Researcher: The target is alkyl hydroperoxide reductase from Bacilli, possibly a single domain of it, and the binder is a 63-residue minibinder.

Target: MAKSIKSGLKKSGYLIPLVLISYFVYIHFFHDAENNQTKGAAIAPEFTLKDLDGNIHSLSDYSGSGVVVNFWATYCPPCQKEMPTIEKAYQEFQDQGIEVLAINVGEPALFVHSFISKNNVSFPILLDRDEQVSKTYGVLNLPITLFIKDGEIMEEINGELTEQTLRDNMEKMITK

Starting design: MKLSPEEKEAFRFMKKRFLRNGVSREFLDWFLKQLGITEEQFLEEFRKFVTEEEFEEFLRQLQ

Computed backbone of the complex, before any changes:
């Protein structure tokens, strides 16, 4: 009679704490795993490039600003098509701590000068003549636009920009 | 023809792009327009930038 009662209580006493501990551990691990689904910011690779006038630009020169980095080429129709959109947004946002660096991928300076002379752009045009910067950034197709703040890539857009997408991402860089 | 240093850079660009991506008629026509040269002038000079095998392949891709 005393043997049976002690045995029943002993089983009950171990099972409840173990289930509660396992449930507590499960909830904490499961909740932490879900909260870790936030995409971590990638670090923008440093670069140093010359512009069309021979001036040197490094990404780190723009610390404290939101930087729009655009990879493009003169023979790329969607790159040509978005250039006026980028210029318009640059004019509106440049006094709010937004900079634009347009990196030409691998073209002779002659072609880039000819294109720019026909297009009214005021942001720096940088020459990636050996394509090492574009390779480091993993640029496979043009155009690609990155939105960079404090060395972190906040957004990457593959293909032609819309005015809305460009403005929304520029505004995020101002508020962040 | 006598190529300027800038025109030589353009021919090296065409070689690099051809070896990596191939060539199309549309791209060649665009390239010729940028330099203001004929296809015959281009082919005569481009032959100096590539091997004979590369040149034959270039011509084959334009067909």
């Amino acid at each position: 009679m005393a043997k049976s009662i002690k045995s029943g209580l002993k089983k009950s006493g171990y099972l409840i704490p173990l289930v509660l501990i396992s449930y507590f551990v499960y909830i904490h691990f499961f909740h932490d795993a879900e909260n870790n689904q936030t995409k971590g910011a990638a670090i923008a690779p440093e670069f140093t490039l010359k512009d069309l006038d021979g001036n040197i630009h490094s990404l780190s020169d723009y610390s404290g600003s939101g930087v729009v980095v655009n990879f493009w080429a003169t023979y790329c129709p969607p790159c040509q098509k978005e250039m006026p959109t980028i210029e318009k947004a640059y004019q509106e946002f440049q006094d709010q701590g937004i900079e634009v660096l347009a990196i030409n991928v691998g073209e002779p300076a002659l072609f880039v000068h000819s294109f720019i002379s026909k297009n009214n752009v005021s942001f720096p045009i940088l020459l990636d003549r050996d394509e090492q910067v574009s390779k480091t950034y993993g640029v496979l197709n043009l155009p690609i636009t990155l939105f960079i703040k404090d060395g972190e890539i906040m957004e990457e857009i593959n293909g032609e920009l819309t005015e809305q997408t460009l403005r929304d991402n520029m505004e995020k860089m101002i508020t962040k | 023809m006598k190529l300027s240093p800038e025109e030589k850079e353009a021919f090296r660009f065409m070689k690099k792009r051809f070896l990596r991506n191939g060539v199309s008629r549309e791209f060649l026509d665009w390239f010729l327009k940028q330099l203001g040269i004929t296809e015959e002038q281009f082919l005569e000079e481009f032959r100096k930038f590539v091997t004979e095998e590369e040149f034959e392949e270039f011509l084959r891709q334009l067909q």

How does the design sit?

Modeller: The structures are models, and every effect on binding comes from a computed assessment of the interface, not an experiment. Residues numbered up to 63 here are the binder's; higher numbers are the target's.

On the first helix, Phe13 lies against the target's Tyr75, Gly106, Glu107, Pro108 and Phe111. Glu9 pairs with Arg129, and Lys16 and Arg20 with Glu131. The second helix rests on Tyr75 and Phe111.

Researcher: What do Phe13Trp, Arg17Asn and Gln34Lys do in the first round?

Modeller: Phe13 has that broad footprint, Arg17 packs against and hydrogen-bonds to Tyr75, and Gln34 touches Phe111. The combination is predicted to be harmful, so the start remains the running best. No reliable pose emerges to show which mutation is responsible.

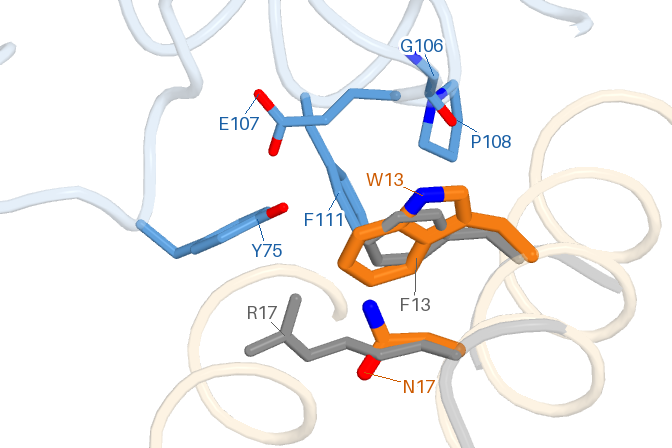
Phe13Trp and Arg17Asn overlaid on the earlier pose near target Tyr75 and Phe111, with old side chains gray, new ones orange and target residues blue. Here and below, any dashes link polar atoms that lie close in one sampled model; the text goes by what most predictions agree on, which may be fewer bonds.

Researcher: And Ala10Glu with Phe13Leu?

Modeller: Ala10 touches the target's Phe111, as does Phe13. This is a far poorer predicted binder, with no dependable placement. A carboxylate beside an aromatic ring could be costly, as could the smaller surface of leucine.

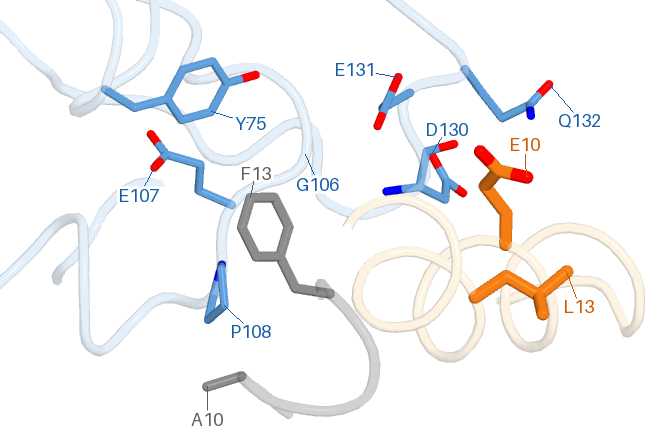
Phe13Leu and Ala10Glu overlaid on the earlier pose near target Tyr75, Glu107 and Pro108.

Researcher: What about Arg20Tyr, Phe27Arg and Leu35Met?

Modeller: Arg20 pairs with the target's Glu131, Phe27 leans on Tyr75, and Leu35 on Phe111. The set is predicted to be very harmful. The pose is uncertain, but removing a salt bridge and putting charge into an aromatic contact are both plausible costs.

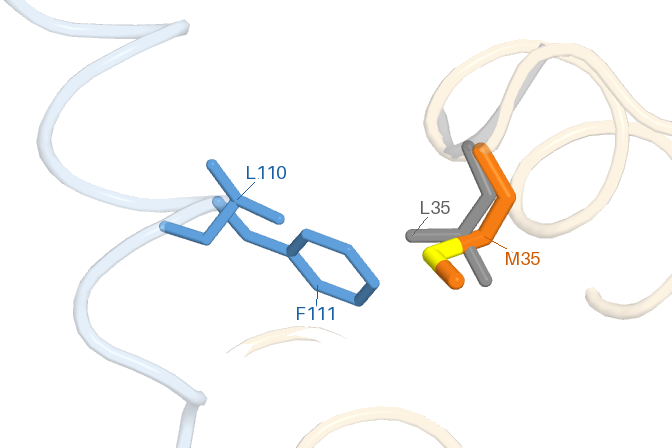
Leu35Met overlaid on the earlier pose beside target Leu110 and Phe111.

Researcher: How does Leu35Glu fare alone?

Modeller: Leu35 makes a nonpolar contact with the target's Phe111. This one mutation gives a much poorer predicted binder that cannot be placed confidently. Glutamate would probably shed water against the ring without gaining a charged partner.

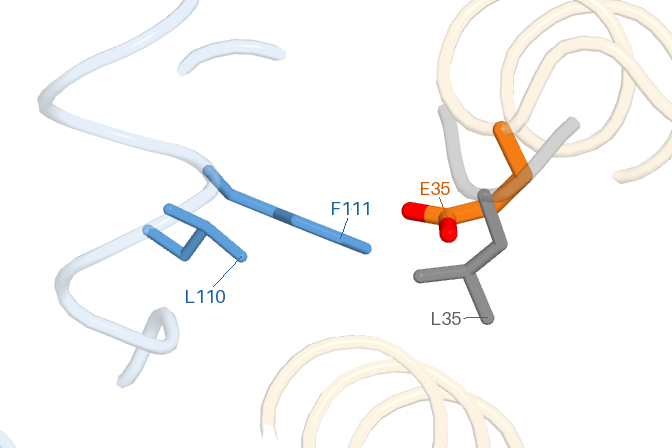
Leu35Glu beside target Leu110 and Phe111.

Researcher: What of Glu9Lys, Lys16Met and Leu35Val?

Modeller: Glu9 touches the target's Pro108 and pairs with Arg129, Lys16 pairs with Glu131, and Leu35 meets Phe111. Together the mutations are predicted to be very harmful. Lysine might repel Arg129, though no trustworthy pose confirms it.

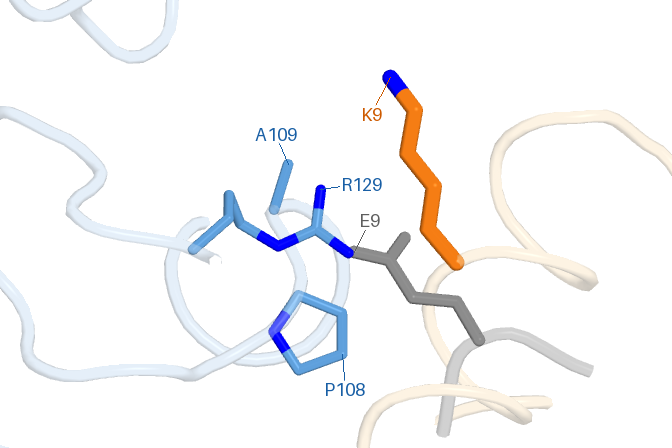
Glu9Lys near target Pro108 and Arg129.

Researcher: And Phe13Trp, Trp30His and Leu32Lys?

Modeller: Phe13 covers the patch around the target's Pro108, Trp30 touches Tyr75 and Phe111, and Leu32 has no lasting contact. This is a better predicted binder and becomes the running best.

Trp13 hydrogen-bonds to the Gly106 backbone, which a phenylalanine ring cannot do. His30 packs against Thr74 and Tyr75, hydrogen-bonding to the former and to the latter's backbone. Lys32 stays unengaged, and Lys16 loses its salt bridge. The new bonds may outweigh that loss, but no mutation is isolated.

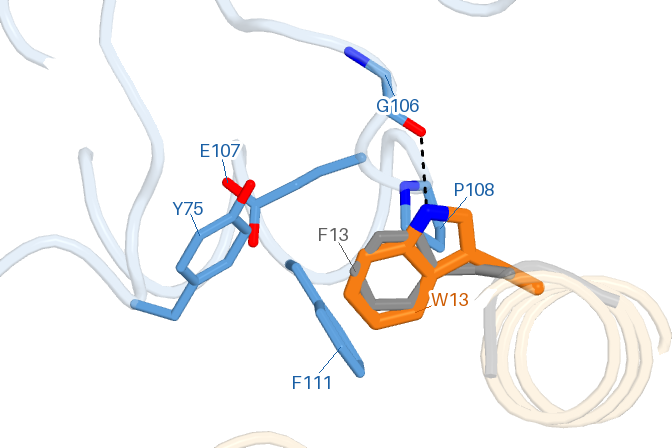
Phe13Trp among target Tyr75, Gly106, Pro108 and Phe111.

Researcher: From there, what do Glu7Phe, Ala10Trp and Trp13Ile do?

Modeller: Glu7 grazes the target's Leu110, Ala10 meets Phe111, and Trp13 bonds to Gly106. The result is a far poorer predicted binder, without a settled pose. Isoleucine cannot supply that bond, and tryptophan may be too large for position 10.

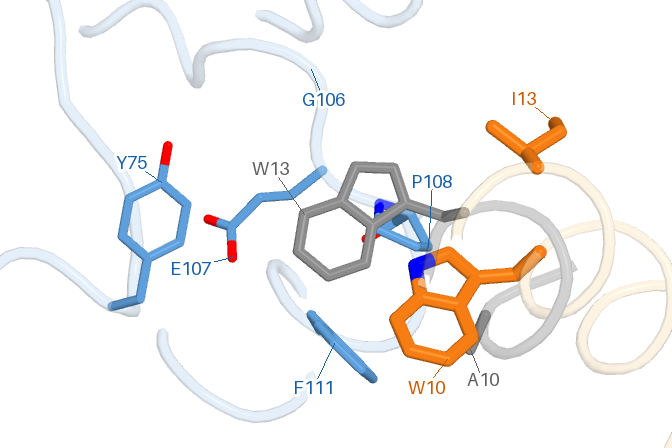
Trp13Ile and Ala10Trp overlaid on the earlier pose near target Gly106, Pro108 and Phe111.

Researcher: How about Glu7Asp, Trp13Phe and Gln34Ser?

Modeller: Glu7 and Trp13 sit as before, while Gln34 packs against Phe111 and hydrogen-bonds to its backbone. These mutations are predicted to be very harmful. Phe13 loses Tyr75 and the Gly106 bond, and Ser34 keeps only the packing. Asp7 still skims Leu110, which Leu35 now reaches. The two lost backbone bonds may explain the drop.

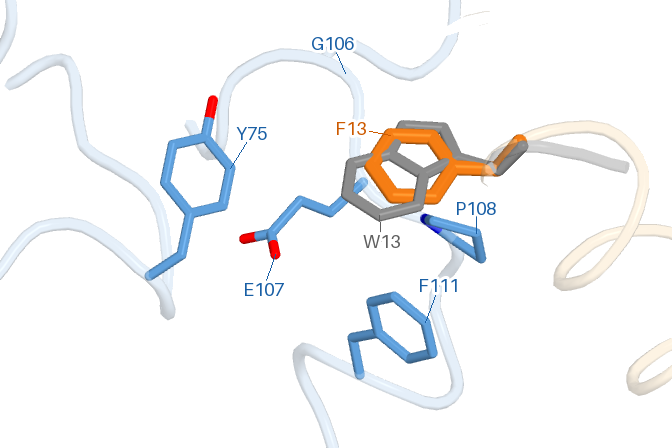
Trp13Phe with target Tyr75, Gly106, Pro108 and Phe111.

Researcher: What does Lys2Asn do?

Modeller: Lys2 lies in a loop with no persistent target contact. The mutation is predicted to be harmless but brings no gain, and is not kept. Asn2 is equally unengaged, which probably explains it.

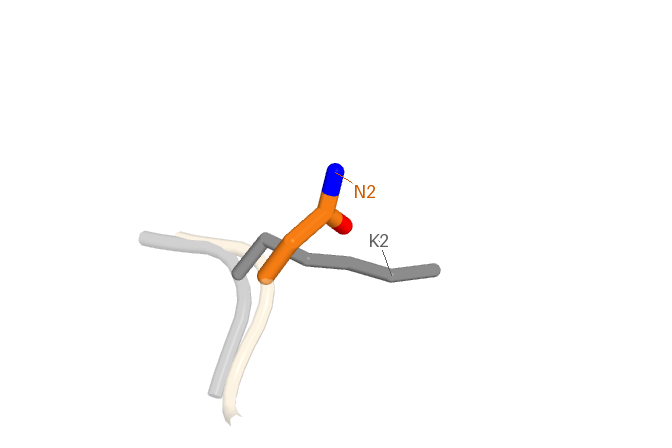
Lys2Asn, with no target residue close enough to draw.

Researcher: And Glu9Arg, Ala10Lys and Phe31Met?

Modeller: Glu9 meets the target's Pro108 and Arg129, while Ala10 and Phe31 touch Phe111. This round yields a much poorer predicted binder. Its placement is unresolved, but added positive charge near Arg129 and Phe111 could be unfavorable.

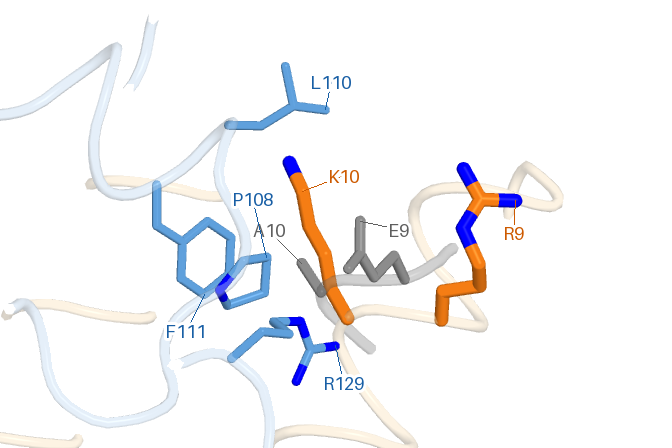
Ala10Lys and Glu9Arg near target Pro108, Phe111 and Arg129.

Researcher: What happens with Glu6Arg, Arg20Leu and His30Gly?

Modeller: Glu6 rests on the target's Leu110, Arg20 pairs with Glu131, and His30 bonds to Thr74 and Tyr75. The trio is predicted to be very harmful, leaving no reliable pose. Glycine removes the side chain that made those bonds and may also loosen the helix.

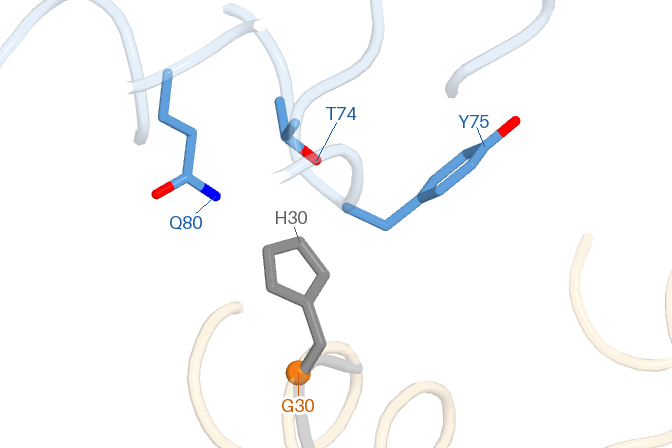
His30Gly overlaid on the earlier pose near target Thr74, Tyr75 and Gln80.

Researcher: And with His30Leu, Gln34Met and Leu35His?

Modeller: His30 holds the target's Thr74 and Tyr75, while Gln34 and Leu35 engage Phe111. The variant is a far poorer predicted binder with an uncertain pose. Lost hydrogen bonds or a polar ring at position 35 might contribute.

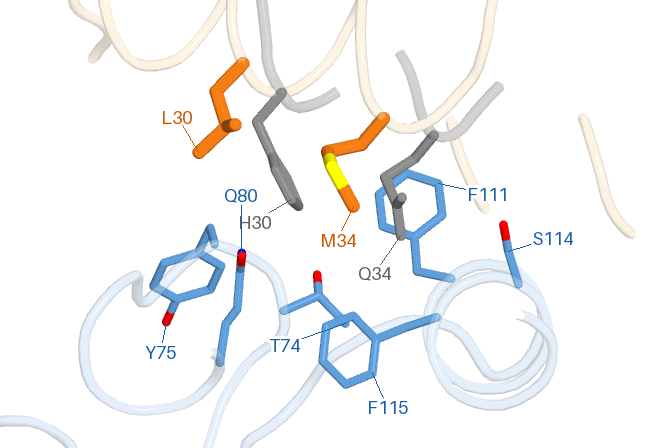
Gln34Met and His30Leu overlaid on the earlier pose near target Thr74, Tyr75 and Phe111.

Researcher: What about Glu7Tyr, Trp13Phe and Gln34Asp?

Modeller: Glu7 brushes the target's Leu110, and Trp13 and Gln34 bond to the backbone at Gly106 and Phe111. The combination is predicted to be very harmful. Tyr7 now packs against Leu110, and Phe13 and Asp34 still touch Phe111, but both backbone bonds vanish, along with position 13's Tyr75 contact. Those losses echo round eight, suggesting a shared cause.

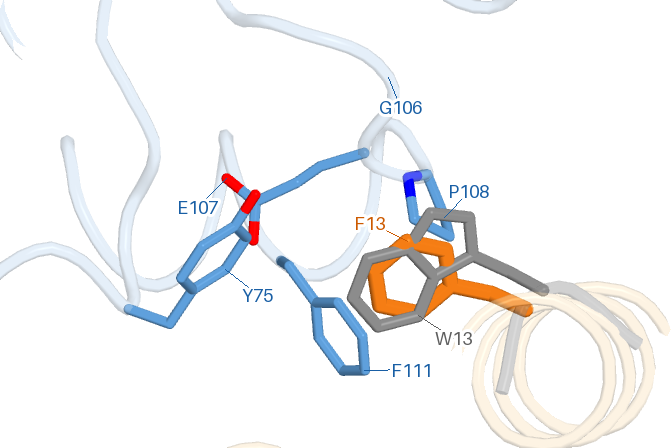
Trp13Phe beside target Tyr75, Gly106, Glu107 and Phe111.

Researcher: How do Arg20Pro, Phe31Ser and Gln34Leu fare?

Modeller: Arg20 pairs with the target's Glu131, Phe31 lies on Phe111, and Gln34 touches that residue and bonds to its backbone. The set is predicted to be helpful and is carried forward.

Leu34 packs against Thr74, Phe111, Ser114 and Phe115, and its backbone hydrogen-bonds to Ser114. Ser31 still touches Phe111, Met14 joins it, and Glu7 settles on Leu110. Pro20 has no steady partner, and Arg17 stops packing against Tyr75. Broader nonpolar burial probably outweighs the losses.

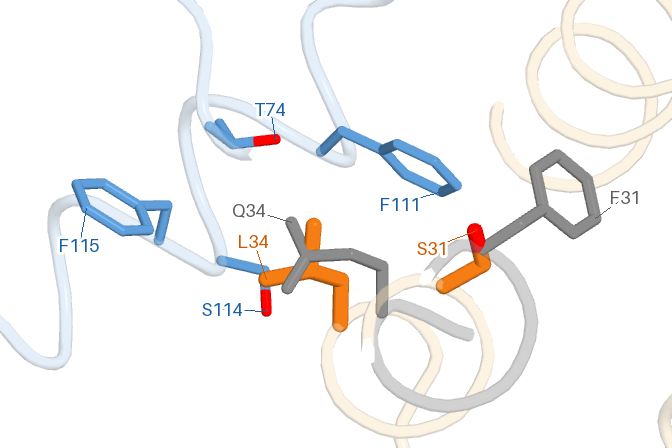
Gln34Leu and Phe31Ser with target Thr74, Phe111, Ser114 and Phe115.

Researcher: What does the reversal Leu34Gln do?

Modeller: Leu34 sits among the target's Thr74, Phe111, Ser114 and Phe115. Reverting it alone makes a much poorer predicted binder, so leucine stays. Gln34 adds hydrogen bonds to Ser114 and the Phe115 backbone but loses Thr74. This site seems to reward nonpolar packing over extra polar bonds.

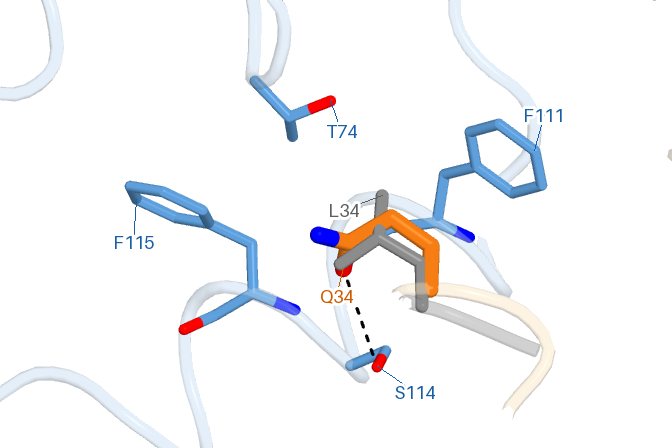
Leu34Gln among target Thr74, Phe111, Ser114 and Phe115.

Researcher: And the reversal Pro20Arg?

Modeller: Pro20 sits in the first helix without a stable target contact. The mutation is predicted to be helpful and joins the running best. Arg20 makes no stable contact either, so contacts do not explain the gain. Relief of proline's strain on the helix is one possibility.

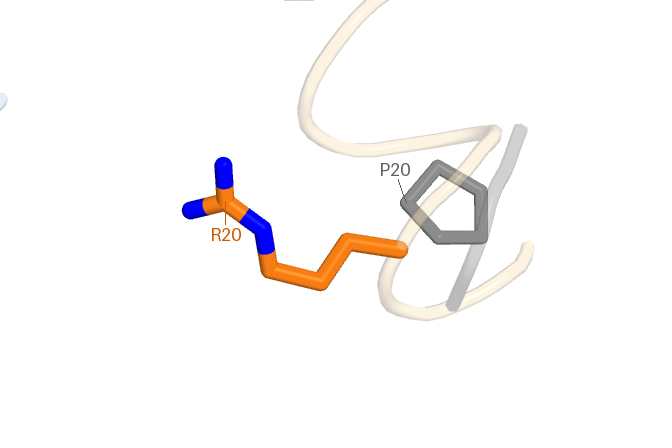
Pro20Arg, with no target residue near enough to show.

Researcher: What of Met14Lys, Phe27Ile and Leu34Pro?

Modeller: Met14 touches the target's Phe111, Phe27 meets Tyr75, and Leu34 covers Phe111, Ser114 and Phe115. A far poorer predicted binder results, with no convincing pose. Proline could distort the second helix, and lysine would bring charge to a nonpolar contact.

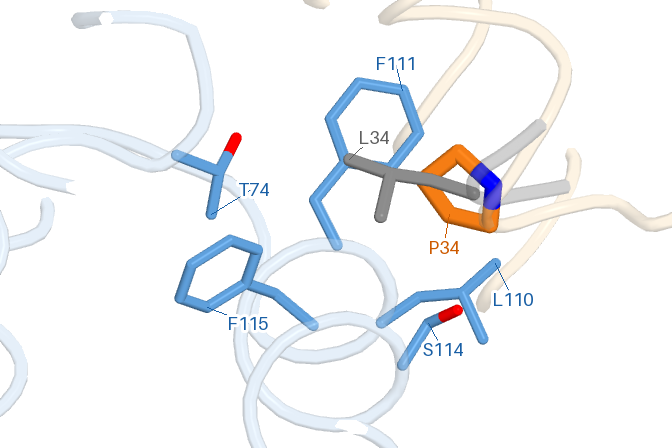
Leu34Pro overlaid on the earlier pose near target Phe111, Ser114 and Phe115.

Researcher: How about Arg17Tyr with His30Met?

Modeller: In the running best, Arg17 again rests on the target's Tyr75, and His30 hydrogen-bonds to Thr74 and Tyr75. The pair gives a better predicted binder and is kept. Tyr17 packs against Tyr75, while Met30 touches Thr74, Tyr75 and now Phe115. Ala10 loses contact with Pro108, and Trp13 with Tyr75. Aromatic and nonpolar packing apparently compensates for histidine's bonds, though neither mutation is tested alone.

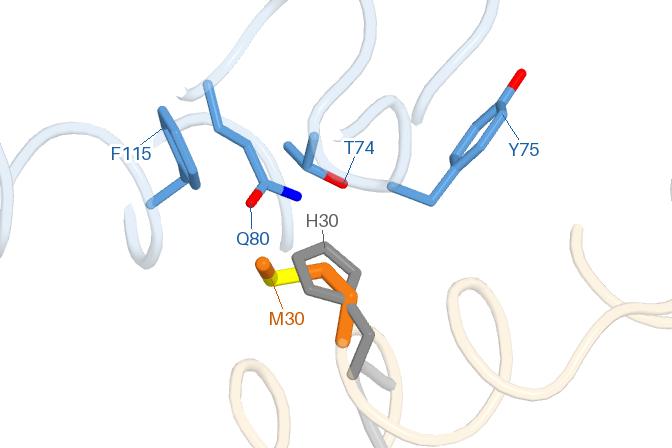
His30Met with target Thr74, Tyr75, Gln80 and Phe115.

Researcher: And Ala10Ser, Phe27Ile and Lys33Arg?

Modeller: Ala10 meets the target's Phe111, Phe27 lies on Tyr75, and Lys33 only just reaches Lys118. These are predicted to be very harmful and are dropped. Ser10 and Ile27 keep those partners, but Arg33 puts positive charge close to Lys118. Met30 leaves Thr74 and Tyr75 and picks up Phe111, while Glu7 loses Leu110. Repulsion and disturbed packing may both contribute.

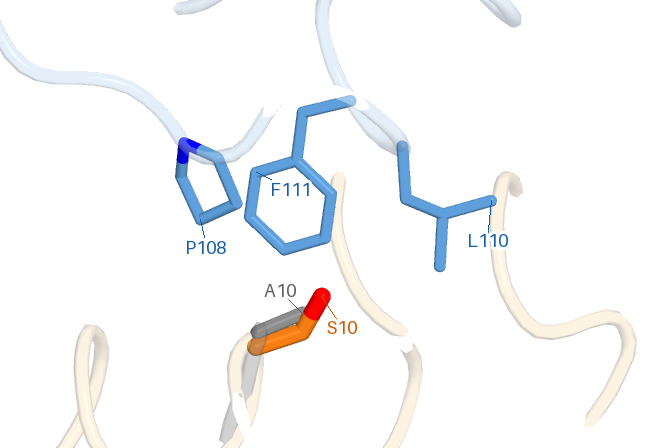
Ala10Ser near target Pro108, Leu110 and Phe111.

Researcher: Which design is best overall?

Modeller: The one from round eighteen, a far better predicted binder than the start, with a confidently modelled interface. It carries Phe13Trp, Arg17Tyr, Trp30Met, Phe31Ser, Leu32Lys and Gln34Leu.

Final design: MKLSPEEKEAFRWMKKYFLRNGVSREFLDMSKKLLGITEEQFLEEFRKFVTEEEFEEFLRQLQ

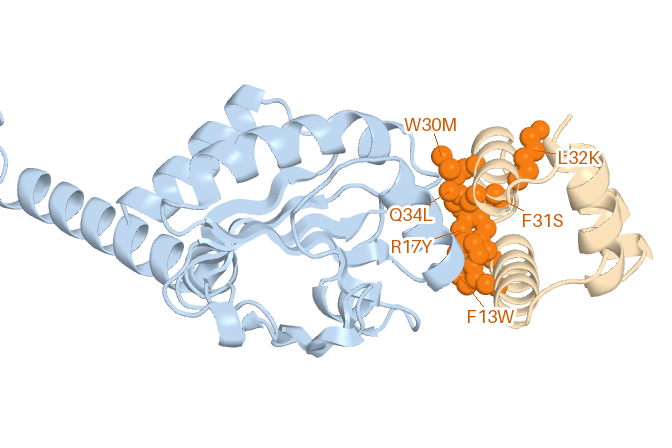
The whole final complex, with the target pale blue, the binder pale orange and side chains that differ from the start as orange spheres.

Researcher: So what does this target want from a binder?

Modeller: The predictions favor largely nonpolar cover over its Tyr75, Phe111 and Phe115. Single mutations give the clearest evidence: leucine over glutamine at binder position 34, and leucine over glutamate at 35.

Grouped mutations suggest tryptophan at 13 to pack around Pro108 and bond to Gly106, aromatic rings at 17 and 27 against Tyr75, and methionine at 30 reaching Phe115. Small Ala10 and Ser31 join Met14 around Phe111, while Glu6 and Glu7 rest on Leu110. None of the starting salt bridges persists in the final model.

The predictions favor avoiding new charge against Phe111 and proline within the helices, even away from the contacts. More tentatively, they disfavor bulk at position 10 and positive charge close to the target's Lys118 or Arg129.